The target was a bacterial DUF6883 domain-containing protein: MLEYPGATTEESVRVKLDTYLLNPDHPDGKSKARWFAAALGFNRNNMDKLAKQIVFKSLEAVPAVSTPFEQKFRQMISIVGTNGRQIDIAFVWIQNDDGVTRLVTSLPTKKQRKQYV

The starting design was a helical minibinder of 87 residues: GLSPEEKAENQRLIEDLIEAMAEMLEDEESMTAARAARIARRFARHSPRMARLARRVAGQPGRISPADFDEMIYIMGDMVDALERAQ

The site centred on a target helix bearing K30, S31, K32, R34, W35, A38 and A39, with R85 on a nearby strand and P108, T109 and K110 in a loop. At the start, the binder's I18, A22 and L25, all on helix 1, rested against target W35. Every structure and outcome here was computed, not measured in an assay. Each step altered the best design so far, called the template, and was compared with it.

The first step, M21I on helix 1, gave lower predicted affinity than the template. The methionine had only grazed target W35, and with isoleucine the binder could not be placed reliably. Branching close to the backbone may fit here less well than a flexible chain. M21 stayed.

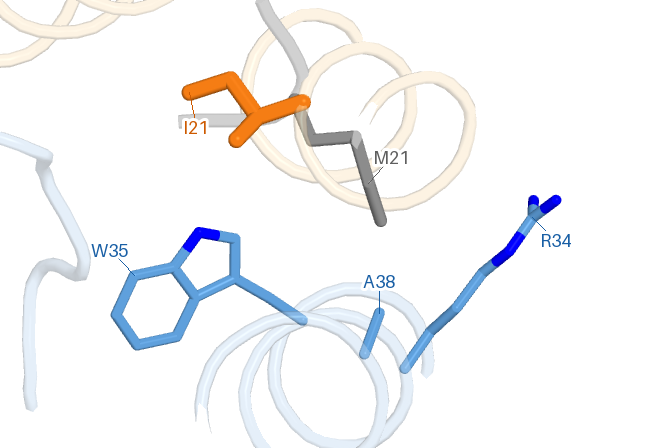
M21I near target R34, W35 and A38, with the old side chain in gray, the new one in orange and target residues in blue. Dashes in these pictures mark polar contacts in a single prediction; only those that persist from model to model count as bonds in the text.

The binding prediction for D81Q, on helix 4, was a large gain. The aspartate had made no lasting contact, whereas the glutamine hydrogen-bonded to target R34. The binder also shifted, bringing its A22 against target P108, so the benefit may have come from the new seating as well as the new bond. This variant became the template.

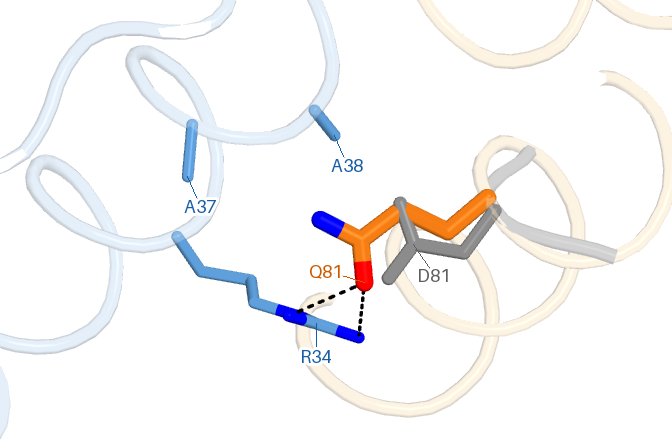
D81Q beside target R34, A37 and A38.

The Q81E variant was predicted to bind far worse. Glutamate is about the size of glutamine, and it turned the hydrogen bond with target R34 into a salt bridge. That looks attractive on paper, and the contacts did not explain the loss. The template kept Q81.

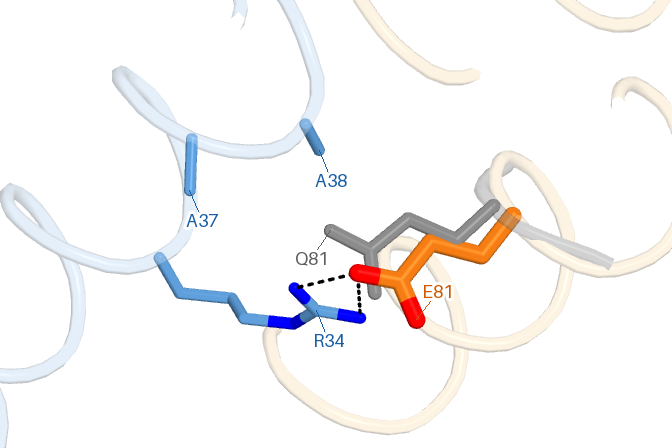
Q81E beside target R34, A37 and A38.

Next came Y74E with G77M, both on helix 4, and the computed verdict was a large loss. The tyrosine had brushed target R34, and the glycine target R34 and A38; the variant had no dependable pose. Losing a ring could have hurt, as could adding bulk where glycine allowed a close approach. Neither change was kept.

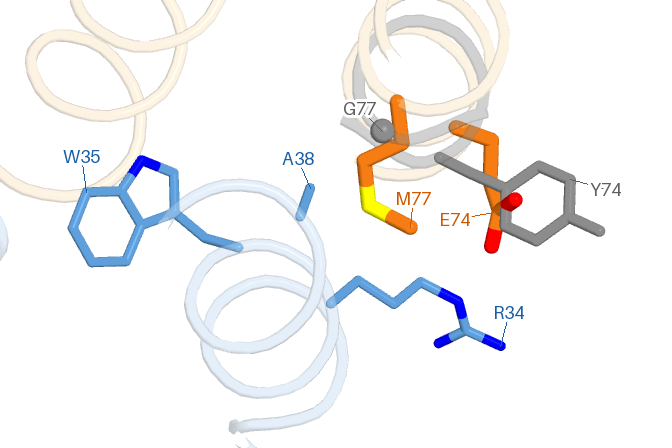
Y74E and G77M with target R34, W35 and A38.

For M21Y with E26S, on helix 1, predicted affinity was far lower than the template's. Binder M21 had been lying against target R34 and W35, while E26 skimmed the target loop from P108 to K110. No convincing complex formed afterwards. A rigid ring may have crowded the methionine's space, though the serine could also have contributed. Both were dropped.

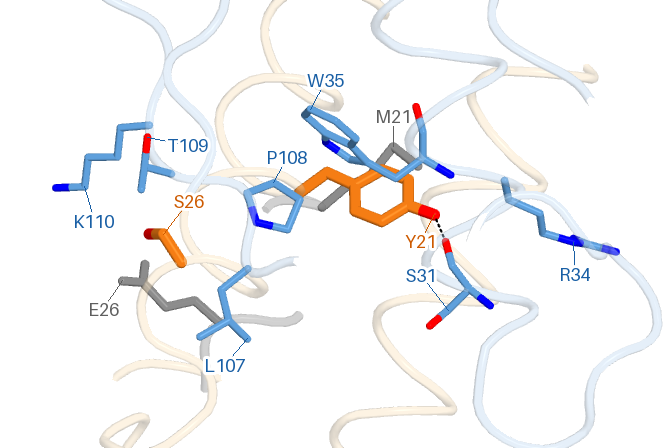
M21Y and E26S with target R34, W35 and the loop from L107 to K110.

The predicted binding call for I14E, on helix 1, was a large loss. The isoleucine had lightly touched target R85; in a shifted pose, the glutamate instead grazed target K32 and L107. An acid placed near an arginine thus did not pair with it, and I14 was retained.

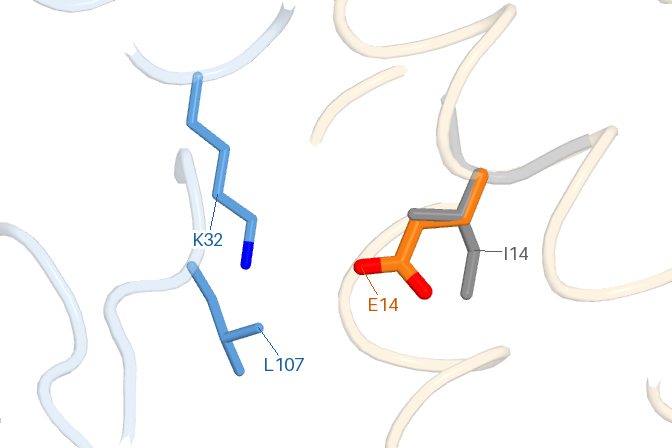
I14E near target K32 and L107, with the old binder laid onto the new pose.

The I18F variant was expected to bind far worse. From helix 1, the isoleucine had nestled among target W35, A39 and R85, with its backbone hydrogen-bonded to that tryptophan. Phenylalanine met target S31, K32, W35 and P108 in a different pose, suggesting that the ring did not fit the original niche. The template was unchanged.

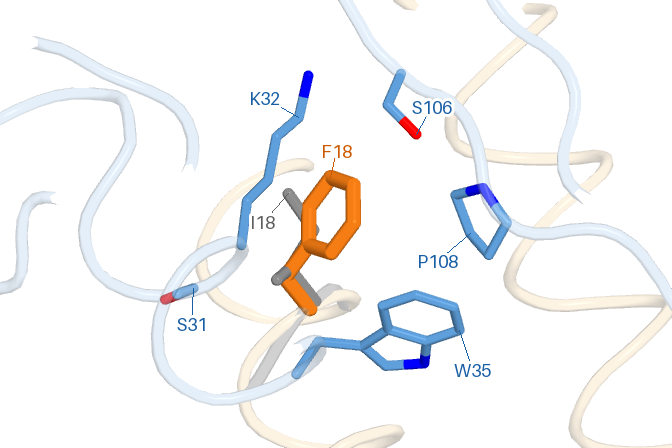
I18F with target S31, K32, W35 and P108, the old binder laid onto the new pose.

I18K was then paired with R35W on the binder's helix 2, and the prediction was a large loss. The lysine still lay against target A39 and R85, but it lost target W35 and put a positive charge beside that arginine. R35W removed a similar repulsion near target K110 without making a stable contact, and binder E15 gained a salt bridge to target R85. The lysine seemed the likelier cause, although it was not tested alone. The pair was discarded.

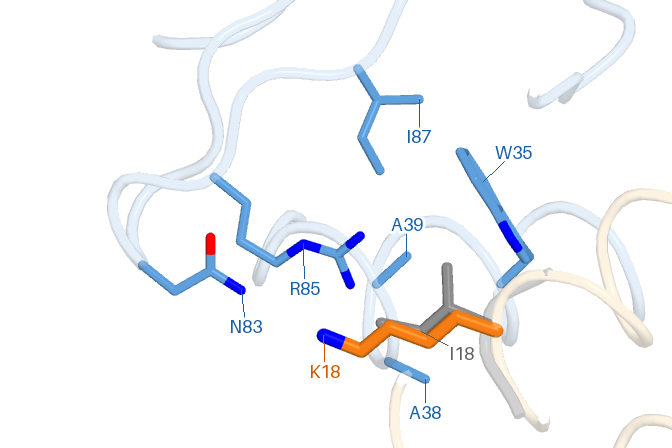
I18K among target W35, A39 and R85.

With A22N, on helix 1, modelled affinity was lower than the template's. The alanine had sat against target P108 and T109. Asparagine kept the latter contact and reached target W35, hydrogen-bonding to it, but binder I18 lost its hold on that tryptophan and binder L25 left target K32. The new bond apparently came at the neighbours' expense, so A22 stayed.

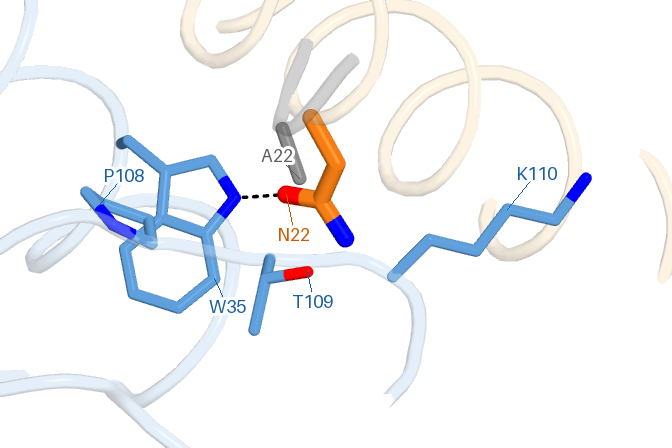
A22N with target W35, P108, T109 and K110.

The computed call for E15D with E19A, both on helix 1, was a gain. Position 15 went from no persistent contact to a light touch on target R85. Position 19 had grazed target K110 and Q112, and as alanine grazed only K110. Such faint contacts did not account for the improvement, but both changes entered the template.

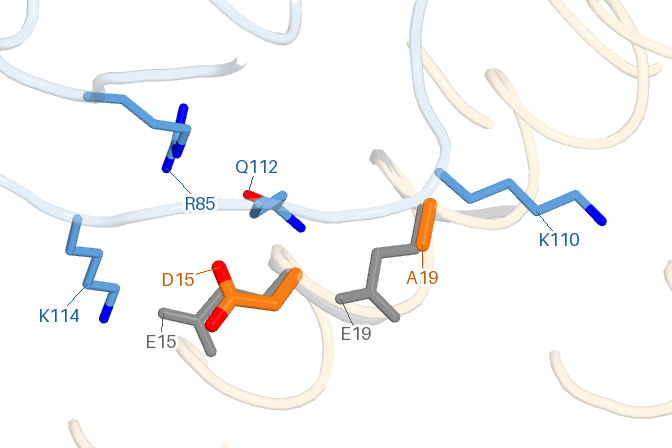
E15D and E19A near target R85, K110 and Q112.

The variant carrying A19D and E23D, on helix 1, was predicted to bind far worse. D19 traded the alanine's faint contact for a hydrogen bond to the backbone of target K111 and a salt bridge to target R113. Position 23 stayed against target K110 and added a salt bridge, and binder D15 paired with target K111. However, binder G77 lost its backbone hydrogen bond to target R34. Perhaps the new charge pairs drew the binder away from a better fit. Neither change was carried forward.

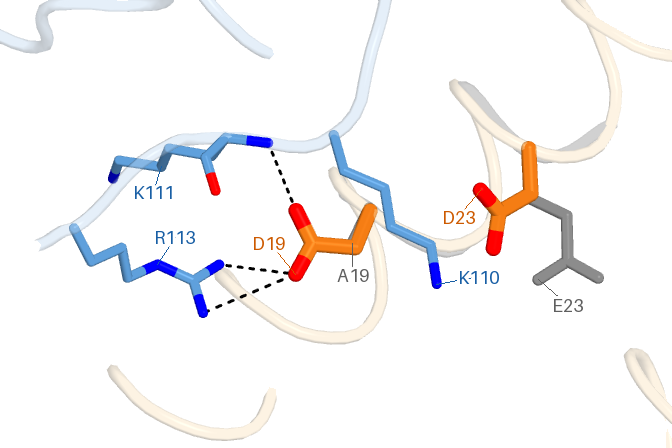
A19D and E23D with target K110, K111 and R113.

A22I and L25R were tried together on helix 1, and the computed verdict was a large loss. A22 had rested on target P108 and T109, and L25 had filled the space among target S31, K32, W35 and P108. The variant found no reliable placement and was set aside. Crowding at position 22 and a positive charge next to target K32 were both plausible causes.

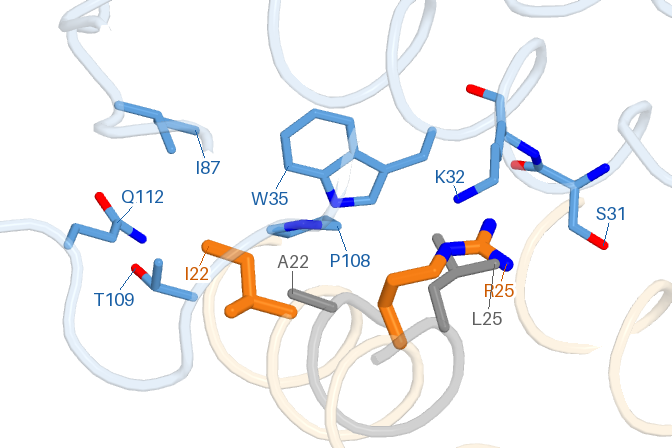
A22I and L25R with target S31, K32, W35, P108 and T109.

For I18H with M21E, expected affinity was far below the template's. Both original side chains had pressed on target W35, with I18 also reaching target A39 and R85, and M21 target R34. Their polar replacements left the pose uncertain, probably because the tryptophan lost much of its hydrophobic cover. The template stood.

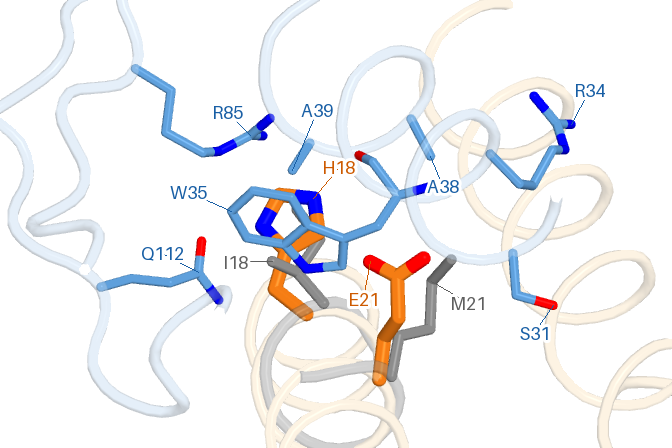
I18H and M21E near target R34, W35, A39 and R85, with the variant laid onto the earlier design's pose.

The binding prediction for A19G with Y74D was a large loss. By now binder Y74 lay along target K30 and R34 and hydrogen-bonded to the K30 backbone. The variant sat differently, with D74 just reaching target K111, and position 19 grazing target S31 and R34 instead of K110. Removing the ring may have freed helix 4, and glycine may have loosened helix 1. Both changes were rejected.

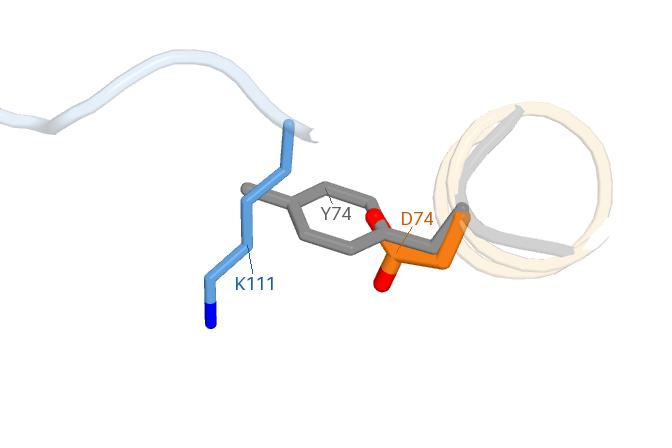
Y74D near target K111, with the old binder laid onto the new pose.

The variant with E23A on helix 1 and F69L on helix 4 was predicted to bind about equally well. Position 23 kept only a trace of its packing on target K110, and position 69 lost a faint contact with target S31. Binder Y74 also let go of target K30, and binder G77 lost its bond to target R34. The contacts did not explain why this cost so little. The template remained as it was.

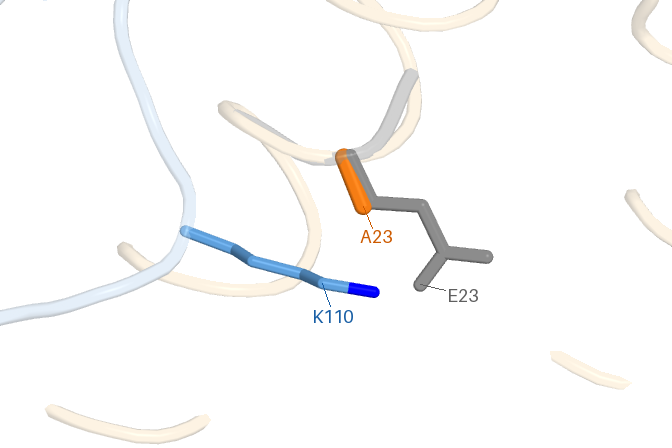
E23A beside target K110.

Y74F came next, and the computed verdict was a gain. Phenylalanine lacks tyrosine's hydroxyl, and the hydrogen bond to the target K30 backbone disappeared, as did the bond from binder G77 to target R34. The ring still lay against target K30 and R34, whose long side chains offer packing surface as well as charge. The ring therefore seemed to be the useful part, and F74 joined the template.

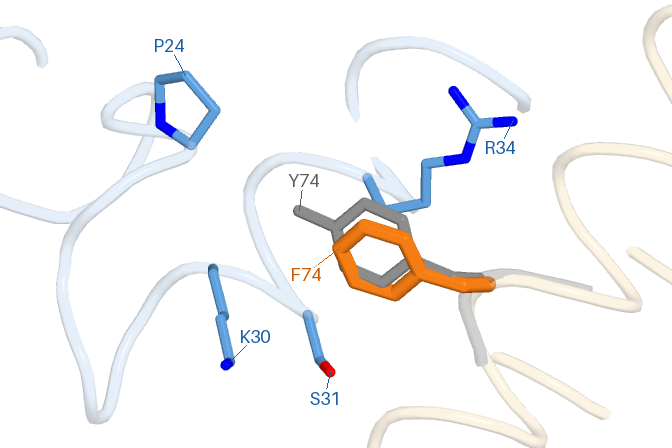
Y74F with target P24, K30, S31 and R34.

With I73S and Q81D, both on helix 4, predicted affinity was higher than the template's. The isoleucine had leaned on target S31 and R34; the smaller serine stayed against S31 and hydrogen-bonded to it. D81 replaced glutamine's hydrogen bond to target R34 with a salt bridge. Binder F69 also settled on target S31, and binder G77 regained its bond to target R34. Aspartate at 81 had made no lasting contact in the starting design, so its value probably depended on its surroundings. Neither change could be credited alone, and both were adopted.

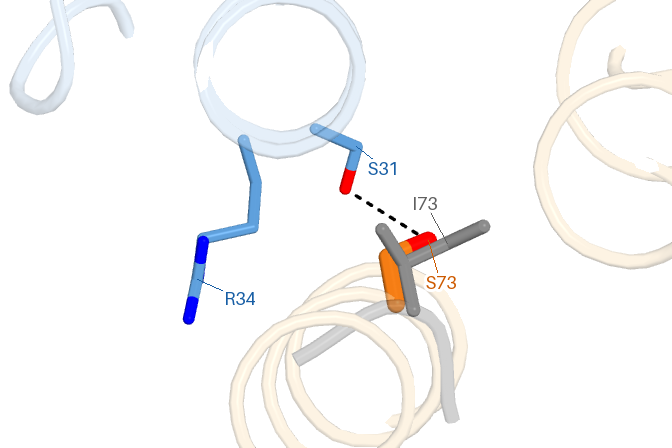
I73S beside target S31 and R34.

The predicted binding call for L25M was a large loss. Leucine had fitted among target S31, K32, W35 and P108, whereas methionine gave no trustworthy pose. Both are hydrophobic, which suggested that leucine's compact, branched shape mattered here. L25 was kept.

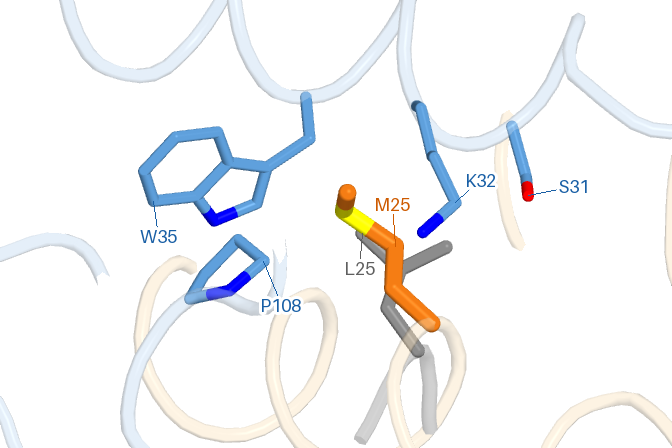
L25M among target S31, K32, W35 and P108.

The variant combining D78E and E84L, on helix 4, was expected to bind worse. D78 had formed a salt bridge with target R34, and E84 with target R85; neither replacement held a contact. Helix 1 gained ground, with D15 pairing with target R85, I18 reaching target A38 and A22 meeting target W35. But binder F69 and D70 lost target S31, and binder F74 lost target K30. The original acids may have helped seat helix 4, and both were retained.

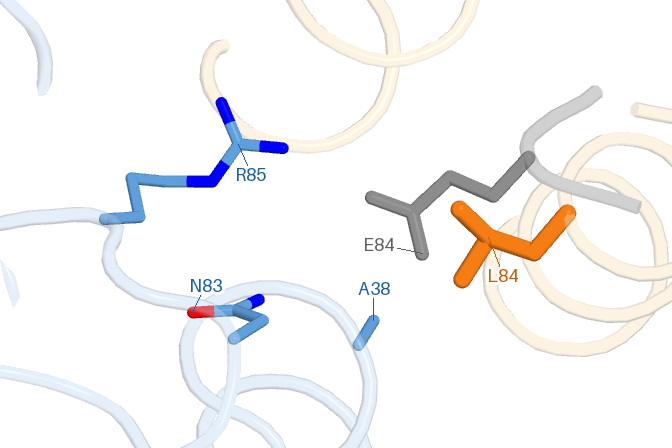
E84L near target A38, N83 and R85.

The best design overall was the template reached with I73S and Q81D, which had a confidently modelled interface and was predicted to bind far better than the start. Because position 81 had returned to aspartate, its net changes were E15D, E19A, I73S and Y74F.

Its sequence was: GLSPEEKAENQRLIDDLIAAMAEMLEDEESMTAARAARIARRFARHSPRMARLARRVAGQPGRISPADFDEMSFIMGDMVDALERAQ

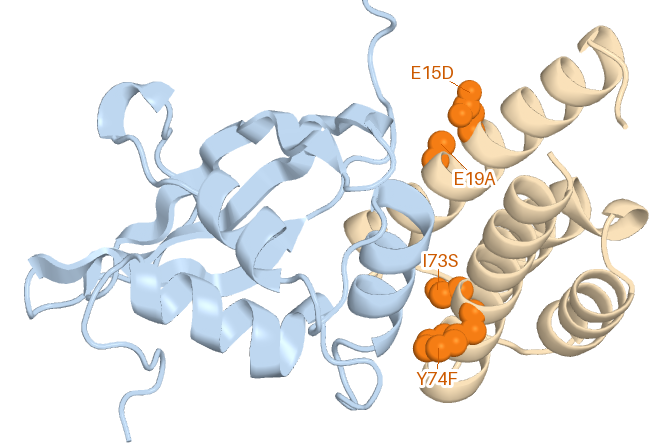
The whole final complex, with the target in pale blue, the binder in pale orange and the side chains that differ from the start as orange spheres.

Taken together, the predictions favored a closely fitted hydrophobic patch on binder helix 1 around target W35 and P108: isoleucine at 18, flexible methionine at 21, small alanine at 22 and leucine at 25. Beside it, the binder's acidic E23, E26 and D27 met target K110. On helix 4 they favored an aromatic ring at 74, best as phenylalanine, against target K30 and R34. The best design also had small polar residues at 70 and 73 bonding to target S31, glycine at 77 and aspartates at 78 and 81 engaging target R34, and glutamate at 84 pairing with target R85, although most of these were not tested singly.

The predictions went against variants that put aromatic, charged or other polar side chains into the helix 1 patch, and even against mild changes of shape there, such as M21I and L25M. They also disfavored glutamate at 14 or 81, and both variants with an acid at 74. Despite the site's many positive charges, extra salt bridges were no guarantee of better predicted binding, and preserving the packing appeared to be the safer guide.